# Changing a minibinder for PqqC, step by step

The target is pyrroloquinoline quinone biosynthesis protein PqqC.

Target sequence: MLTQDLLALIDEKHLLKHPFYQAWSMGTLPIEVMKKYAEQYYHLERNFPNFLSAMLMSCDDESVRAHILDNFNDETGGSMNHRELWLQFGEAIGATREDMKNSEMLPETAAAIESFKELCSKSYLVGAAALAAYESQIPAIAAKKIEGLEKNYGVTEGIEFFRVHGIMDVKHANVWWDMIEAADLSDAQKEELRMASQKGAQVLWNFLDGILKAYMPEAVGMAC

Starting binder: MDEDDAEELRQDIDLLFPIFFNSFGRLVRNFRTGSIESLRKILKVLLRAYEILVSRIRRFLEDN

Co-folded model of the target and the binder:
Amino acid sequence: MLTQDLLALIDEKHLLKHPFYQAWSMGTLPIEVMKKYAEQYYHLERNFPNFLSAMLMSCDDESVRAHILDNFNDETGGSMNHRELWLQFGEAIGATREDMKNSEMLPETAAAIESFKELCSKSYLVGAAALAAYESQIPAIAAKKIEGLEKNYGVTEGIEFFRVHGIMDVKHANVWWDMIEAADLSDAQKEELRMASQKGAQVLWNFLDGILKAYMPEAVGMAC
Amino acid sequence: MDEDDAEELRQDIDLLFPIFFNSFGRLVRNFRTGSIESLRKILKVLLRAYEILVSRIRRFLEDN
């Protein structure tokens, strides 16, 4: 099935294989680097509703549009606003709201945002394949983040973002897979979706590369 | 009034407005000649977008 092919491509660049998350799990990621990560990721979090809006505007199927709106509501809704939950996490590790909202984007952060906007604007199916690369990974990553924060950094409060996403993104990814499986796709369209999932996984990998390149002890040591 | 809450509301409205405009266009095109089933689906999307907007306005007013 096409979904299994897309998942295999995403797994080739699964973020838990990235040195960033290996360091998080081992407790060797400096807290100052984690703060910089919180600053950069806020840009992705605040832009995620823009990706969903682009998908919705490229979609003619009203049932699919309703599902995209439900995801939009989940990301922006109520006192469980995902942007606010991320800010609470950043504060729990010593970052400030001002820095998270106003930090300059690394080139890789800006490229990830632009890539998702472009893919989501192309078609709702291309967008679904790209966002599935994002959201299908989150439950496992959220679990590892919570474990690492508690075990290695003594952080047990302000982590609701990860609990919420650990559950919610299973639902969101399944909606994307259902859309893709229901579609009657040509071989060219299937290849386009493979490329979209691959690109989605790759730009997230590059996002973490950018953080390590800019802020890891090697780079900090060179600055000293 | 919290500036963060105001900014959040502006962002949410900016994202919802094109959805309303687009969905109203779909309603107008289908109002006279669309099937009842097609009209029902369009109205469900509009109603859902309205509920989201109302919830964001209520949150803002309750918090400020």
């Amino acid at each position: 099935m096409l979904t299994q092919d897309l998942l295999a491509l995403i797994d080739e660049k699964h973020l838990l294989k990235h040195p960033f998350y290996q360091a998080w799990s081992m407790g060797t990621l400096p807290i100052e680097v984690m703060k910089k990560y919180a600053e950069q990721y806020y840009h992705l979090e605040r832009n995620f509703p823009n990706f969903l809006s682009a998908m919705l505007m490229s979609c003619d199927d009203e049932s699919v549009r309703a599902h995209i709106l439900d995801n939009f509501n989940d990301e922006t809704g109520g006192s469980m606003n995902h942007r606010e939950l991320w800010l609470q996490f950043g504060e729990a590790i010593g970052a400030t709201r001002e820095d998270m909202k106003n930090s300059e984007m690394l080139p890789e952060t800006a490229a990830a945002i632009e890539s998702f906007k472009e893919l989501c604007s192309k078609s709702y199916l291309v967008g679904a394949a790209a966002l599935a690369a994002y959201e299908s990974q989150i439950p496992a990553i959220a679990a590892k983040k919570i474990e690492g924060l508690e075990k290695n950094y003594g952080v047990t409060e302000g982590i609701e973002f990860f609990r919420v996403h650990g559950i919610m993104d299973v639902k969101h990814a399944n909606v994307w897979w259902d859309m893709i499986e229901a579609a009657d796709l040509s071989d060219a369209q299937k290849e386009e979706l493979r490329m979209a999932s691959q690109k989605g996984a790759q730009v997230l990998w590059n996002f973490l590369d950018g953080i390590l390149k800019a802020y890891m002890p090697e780079a900090v040591g060179m600055a000293c | 009034m919290d500036e963060d809450d105001a900014e959040e509301l502006r962002q949410d409205i900016d994202l919802l407005f094109p959805i309303f405009f687009n969905s109203f266009g779909r309603l107008v095109r289908n109002f006279r000649t669309g099937s009842i089933e097609s009209l029902r689906k369009i109205l469900k999307v509009l109603l859902r977008a309205y509920e989201i907007l109302v919830s964001r306005i209520r949150r803002f007013l309750e918090d400020n």

Every structure here, and every gain, loss or tie in binding, is computed rather than measured.

## Step 1: D4S, E8D, A49T

Q: The binder's D4 forms a salt bridge with target K101, E8 pairs with R83 and hydrogen-bonds to N81, and A49 grazes L69. How is predicted binding affected by these changes?

A: Positively, and this variant becomes the parent, the design that further changes build on. S4 hydrogen-bonds to K101, while T49 still only grazes L69. The shorter D8 keeps R83 and adds target R46 and Y42. An acid between two arginines plausibly helps, though no change is tested alone.

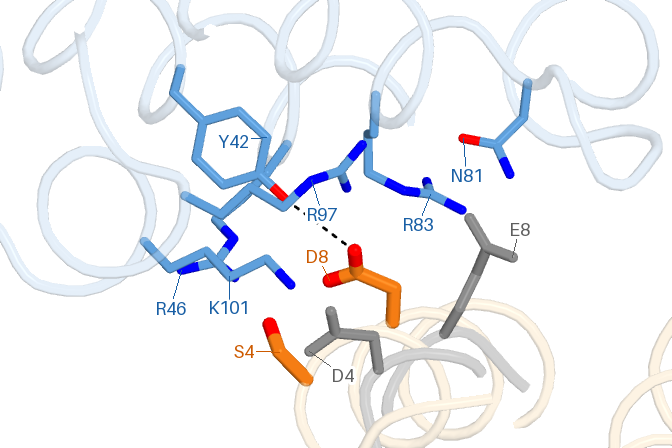
E8D and D4S near target Y42, R46, R83 and K101, with old side chains gray, new ones orange and target residues blue. Throughout, dashed lines are the polar contacts of just the one model drawn; the text follows the consensus of the predictions, so the two can differ.

## Step 2: Q11M, R26T, V45A

Q: Binder Q11 hydrogen-bonds to the backbone of target R46, R26 forms salt bridges with D60 and E62, and V45 rests against E62, R65 and A66. Does the variant hold the target more tightly?

A: Seemingly not; its predicted grip loosens sharply. M11 has no lasting contact, T26 just brushes E62, and A45 keeps only E62. Removing a positive charge from this acidic patch is a likely cost, as is the thinner packing.

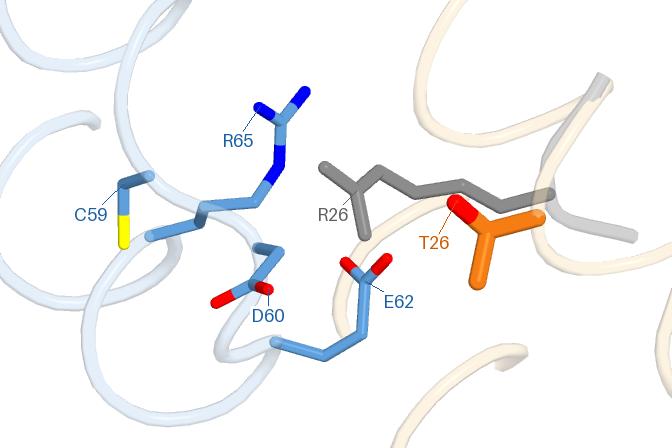
R26T beside target D60, E62 and R65.

## Step 3: L16W, I19L

Q: Binder L16 leans on target F72, and I19 on S53 and L56. Do these changes reduce affinity?

A: Yes, predicted affinity falls a long way. Yet W16 adds target T76, and L19 adds M57 and F72. These contacts don't explain the loss. Perhaps the bulky tryptophan shifts the helix, since binder D5 and D8 lose their links to target K101 and Y42.

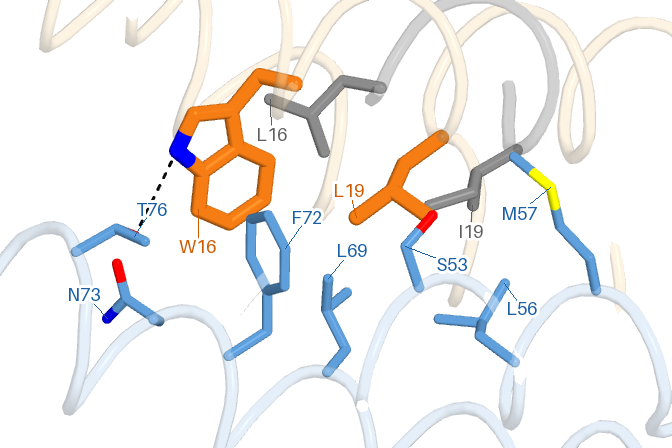
I19L and L16W among target S53, L56, M57, F72 and T76.

## Step 4: D5V, L15I, L16Y

Q: Binder D5 pairs with target K101, L15 nestles among P49, N50, S53 and F72, and L16 touches F72. Claim: variant and parent bind about equally. True or false?

A: False; the variant is predicted to bind far worse. V5 gives up the salt bridge and I15 keeps only N50 and F72, although Y16 adds L69. Isoleucine branches closer to the backbone than leucine and may fill this hollow poorly.

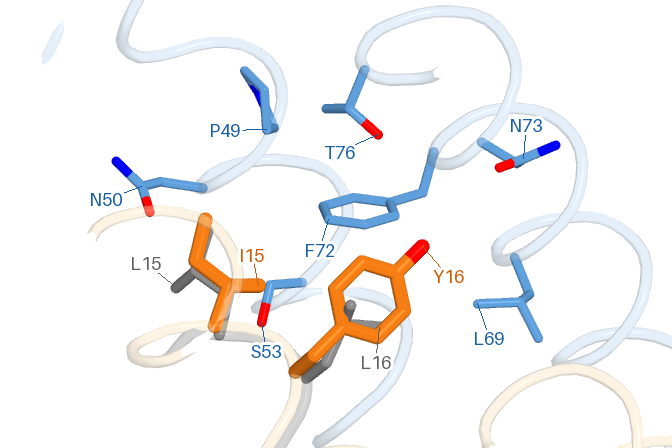
L15I and L16Y near target P49, N50, S53, L69 and F72.

## Step 5: L15F, I52P

Q: Binder L15 occupies the hollow by target F72, and I52, on the second helix, lies against L69 and N73. Can you say whether these changes raise binding?

A: They don't; predicted binding drops steeply, and the binder cannot be placed with confidence. Proline lacks the backbone NH that a helix needs, and phenylalanine may crowd the hollow. Either could be responsible.

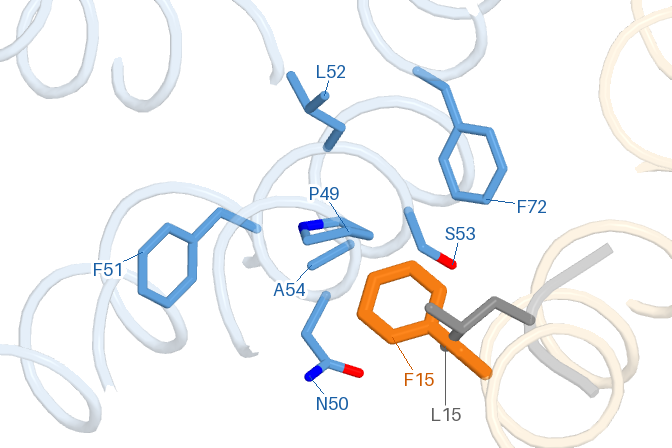
L15F laid onto the parent's pose, near target P49, N50, S53 and F72.

## Step 6: R26Y, V45S

Q: Binder R26 pairs with target D60 and E62, while V45 touches E62, R65 and A66. Do these changes strengthen or weaken the complex?

A: They weaken the modelled complex greatly. Y26 keeps a hydrogen bond to the D60 backbone but cannot form salt bridges, and S45 touches only L69. As in step 2, both the charge at 26 and the packing at 45 are altered, so their effects can't be separated.

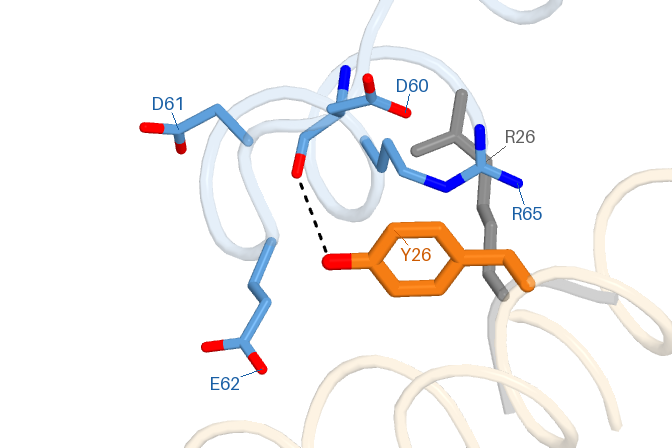
R26Y near target D60, E62 and R65, with the old binder laid onto the new pose.

## Step 7: S4L, R59E

Q: Binder S4 hydrogen-bonds to target K101, and R59 skims G78 and S79. How is predicted binding affected by these changes?

A: It isn't, really, and the parent stays. L4 still rests on K101, and E59 hydrogen-bonds to the G78 backbone. Both positions lie at the interface's edge, which probably explains why even a charge reversal is tolerated.

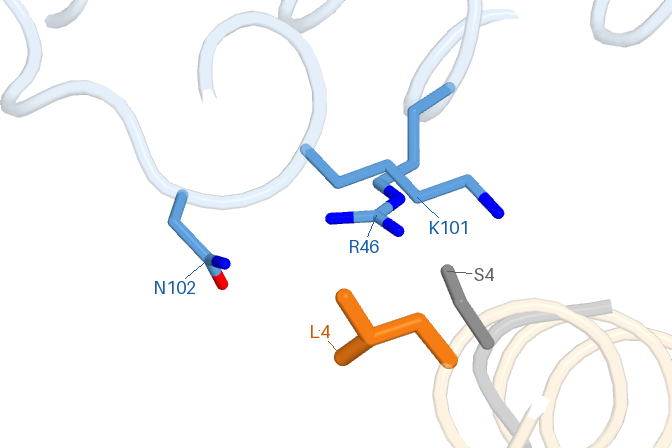
S4L near target R46, K101 and N102.

## Step 8: S4A, D12N, L15H

Q: Binder S4 contacts target K101, D12 pairs with R83 and touches T76, and L15 fills the hollow by F72. Does the variant hold on more tightly?

A: Seemingly not; its computed grip is much looser. A4 still touches K101, but neutral N12 loses the R83 salt bridge. H15 gains a hydrogen bond to N50 and loses S53. The missing charge and a polar ring in leucine's place are both plausible costs.

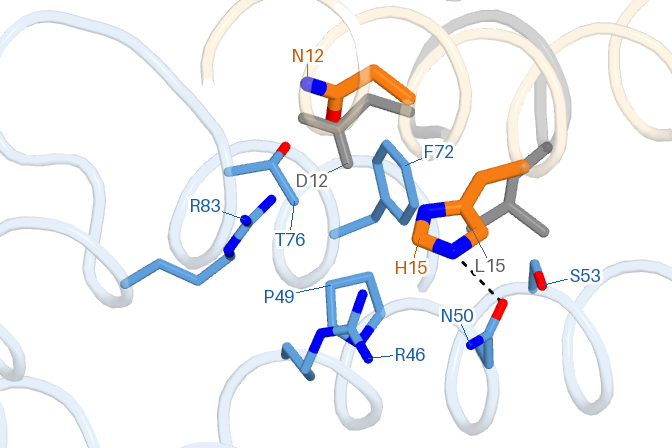
L15H and D12N near target N50, S53, F72, T76 and R83.

## Step 9: I19Y, K41N, R59N

Q: Binder I19 touches target S53 and L56, K41 lies against E62, and R59 skims G78 and S79. Do these changes reduce affinity?

A: Yes, expected affinity falls heavily, and no reliable pose emerges. Tyrosine may be too large for position 19, and N41 removes a positive charge near target E62. Position 59 seems a less likely culprit, given step 7.

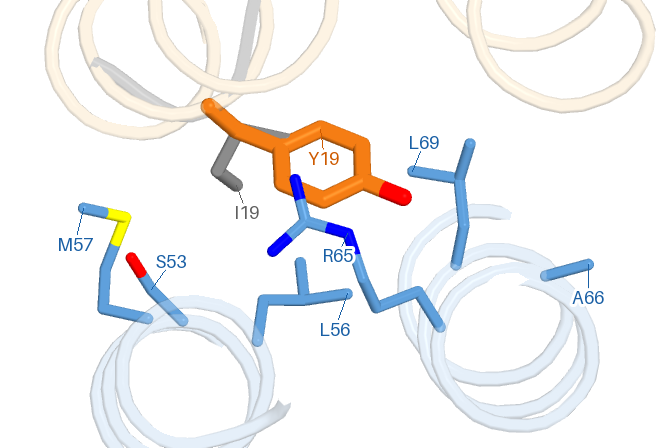
I19Y near target S53, L56, M57 and L69.

## Step 10: D8E, R56K

Q: Binder D8 engages target Y42, R46 and R83, while R56 hydrogen-bonds to N73 and T76. Claim: variant and parent bind about equally. True or false?

A: True, about equally in the prediction, so the parent stays. E8 reaches the same three residues, and K56 keeps T76 but loses N73. Both changes preserve charge, which may matter more than length here. That also cautions against crediting step 1 to E8D alone.

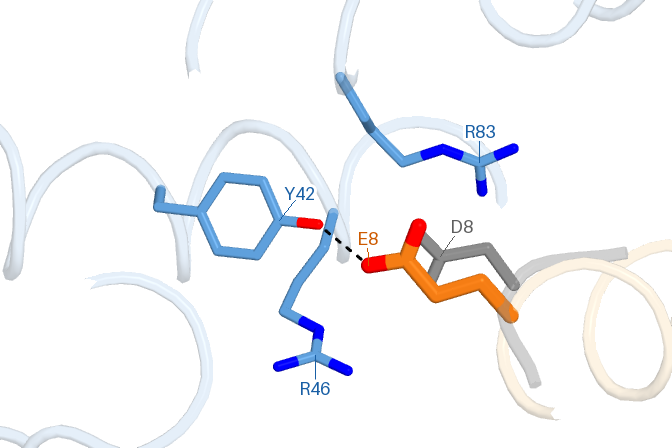
D8E among target Y42, R46 and R83.

## Step 11: S4W, T49W, R59D

Q: Binder S4 contacts target K101, T49 grazes L69, and R59 skims G78 and S79. Can you say whether these changes raise binding?

A: They don't; predicted binding is flat, and the parent is kept. W4 has no lasting contact, W49 only grazes L69, and D59 hydrogen-bonds to the G78 backbone. The tryptophans presumably find room without burying much surface.

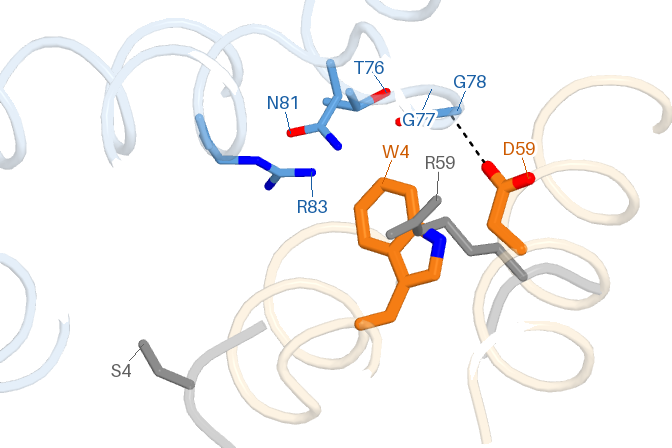
S4W and R59D, with target T76, G78 and R83 drawn and the old binder laid onto the new pose.

## Step 12: L15K, T49S

Q: Binder L15 sits among target P49, N50, S53 and F72, and T49 brushes L69. Do these changes strengthen or weaken the complex?

A: They weaken it severely in the prediction, leaving the pose uncertain. Position 49 has accepted alanine, threonine and tryptophan, so suspicion falls on K15. Burying a charge in an uncharged hollow is usually costly.

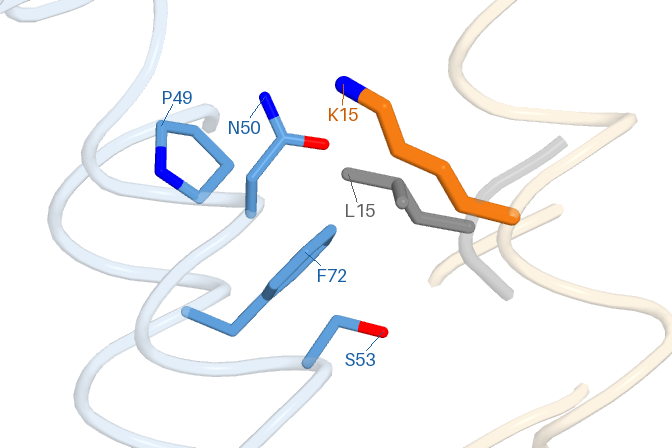
L15K laid onto the parent's pose, among target P49, N50, S53 and F72.

## Step 13: Q11N, I19M

Q: Binder Q11 hydrogen-bonds to the backbone of target R46, and I19 touches S53 and L56. How is predicted binding affected by these changes?

A: Positively, and this is the new parent. N11 makes no lasting contact, while M19 keeps both neighbors and reaches F72. Binder T49 also settles against target L69. Flexible methionine may fit this patch well, but L19 reached F72 too in step 3, so that contact alone guarantees nothing.

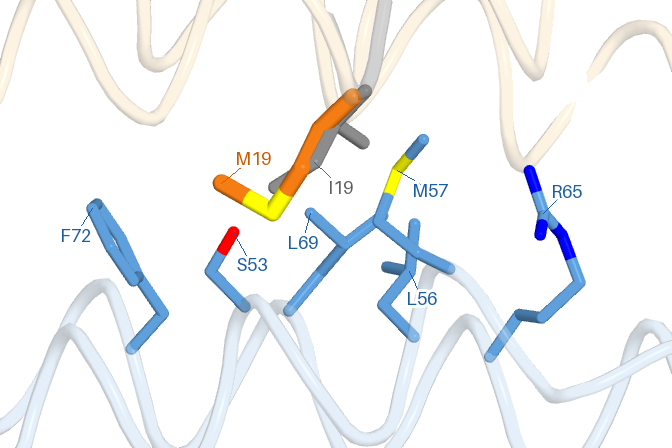
I19M near target S53, L56, L69 and F72.

## Step 14: F20L, V54M

Q: Neither binder F20 nor V54 has a steady contact with the target. Does the variant hold on more tightly?

A: Seemingly not; its predicted grip stays similar, and the parent stands. L20 and M54 also stay clear of the target, and swapping one hydrophobic side chain for another probably disturbs the fold little.

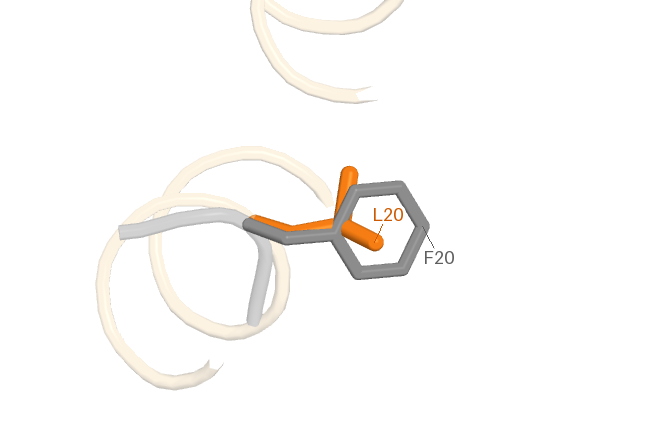
F20L, with no target residue close enough to draw.

## Step 15: D8G, D12Q, L15K

Q: Binder D8 engages target Y42, R46 and R83, D12 pairs with R83, and L15 fills the hollow by F72. Do these changes reduce affinity?

A: Yes, predicted affinity plunges, with no trustworthy pose. Two acids facing the target's arginines are gone, and lysine again replaces the leucine. Any of these could hurt.

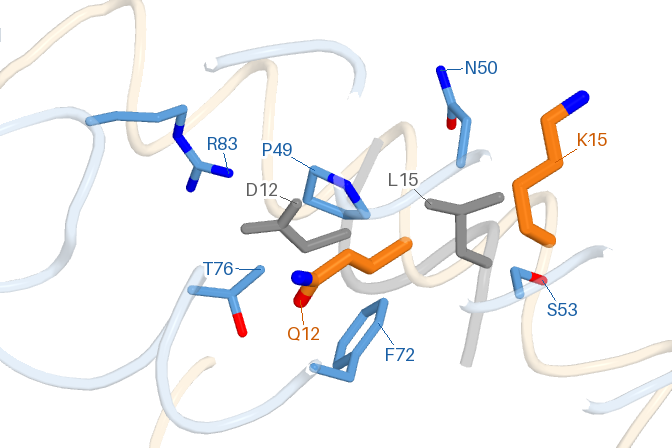
L15K and D12Q laid onto the parent's pose, near target P49, F72, T76 and R83.

## Step 16: L9Q, P18G

Q: Binder L9 has no steady target contact, and P18 rests on target M57. Claim: variant and parent bind about equally. True or false?

A: False; the variant is predicted to bind better and becomes the parent. Q9 stays off the target and G18 only brushes M57, so contacts don't explain the gain. Removing a mid-helix proline may ease strain, though glycine is itself a poor helix former and Q9 could contribute.

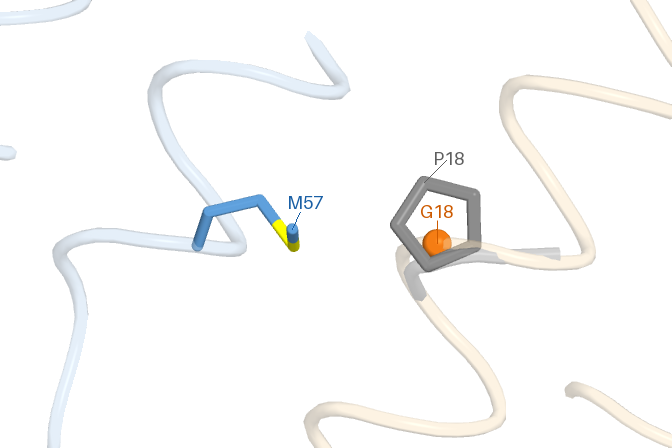
P18G beside target M57.

## Step 17: D5G, D8K

Q: Binder D5 pairs with target K101, and D8 with R46 and R83. Can you say whether these changes raise binding?

A: They don't; predicted binding is far lower, and the binder's placement is unreliable. G5 cannot form a salt bridge, and K8 would bring a positive charge up to two arginines, where repulsion is likely.

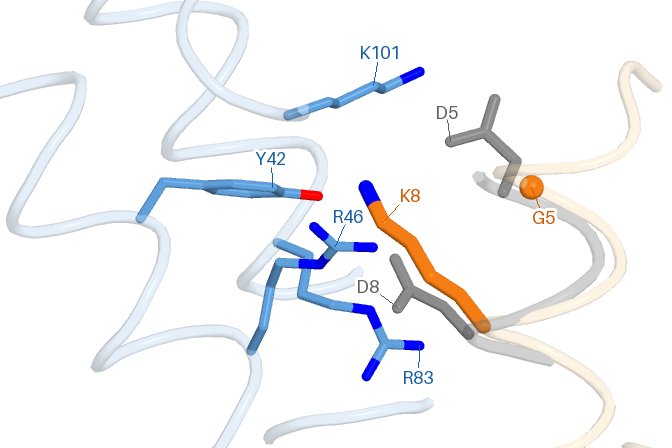
D8K and D5G laid onto the parent's pose, near target Y42, R46, R83 and K101.

## What PqqC wants from a binder

The best design comes from step 16 and carries D4S, E8D, L9Q, Q11N, P18G, I19M and A49T. It is predicted to bind far better than the start, with a confidently modelled interface.

Final binder: MDESDAEDQRNDIDLLFGMFFNSFGRLVRNFRTGSIESLRKILKVLLRTYEILVSRIRRFLEDN

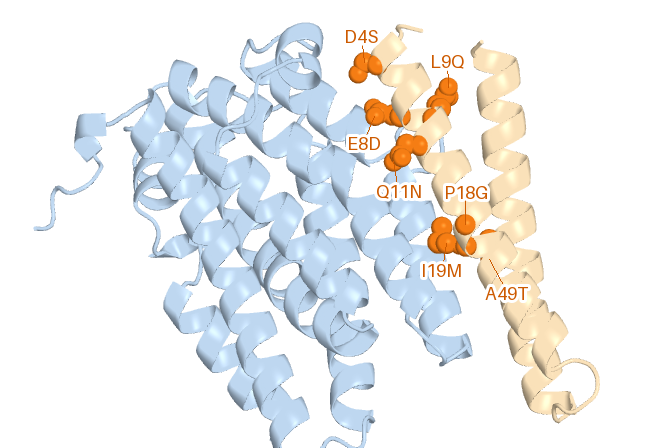
The final complex, with the target pale blue, the binder pale orange and side chains that differ from the start as orange spheres.

The predictions favor a hydrophobic center of moderately sized side chains. Binder L15 fills the hollow of target P49, N50, S53 and F72, with L16 alongside, and M19 spans S53, L56, L69 and F72. Every variant replacing L15 fares much worse, though always with other changes present. On the second helix, binder V45 covers target E62 and A66, and I52 covers L69 and N73.

Around that center, they favor complementary charges. Acids at binder positions 5, 8 and 12 meet target K101, R46 and R83, and either D or E serves at 8. Binder R26 meets the acidic D60 and E62 patch, while R or K at 56 hydrogen-bonds to target T76. Binder positions 4, 49 and 59 appear forgiving.

The changes to avoid, judging from these combined variants, are charge or a different shape at 15, aromatic rings at 16 or 19, proline at 52, a smaller side chain at 45, and loss of the charges at 5, 8, 12 or 26.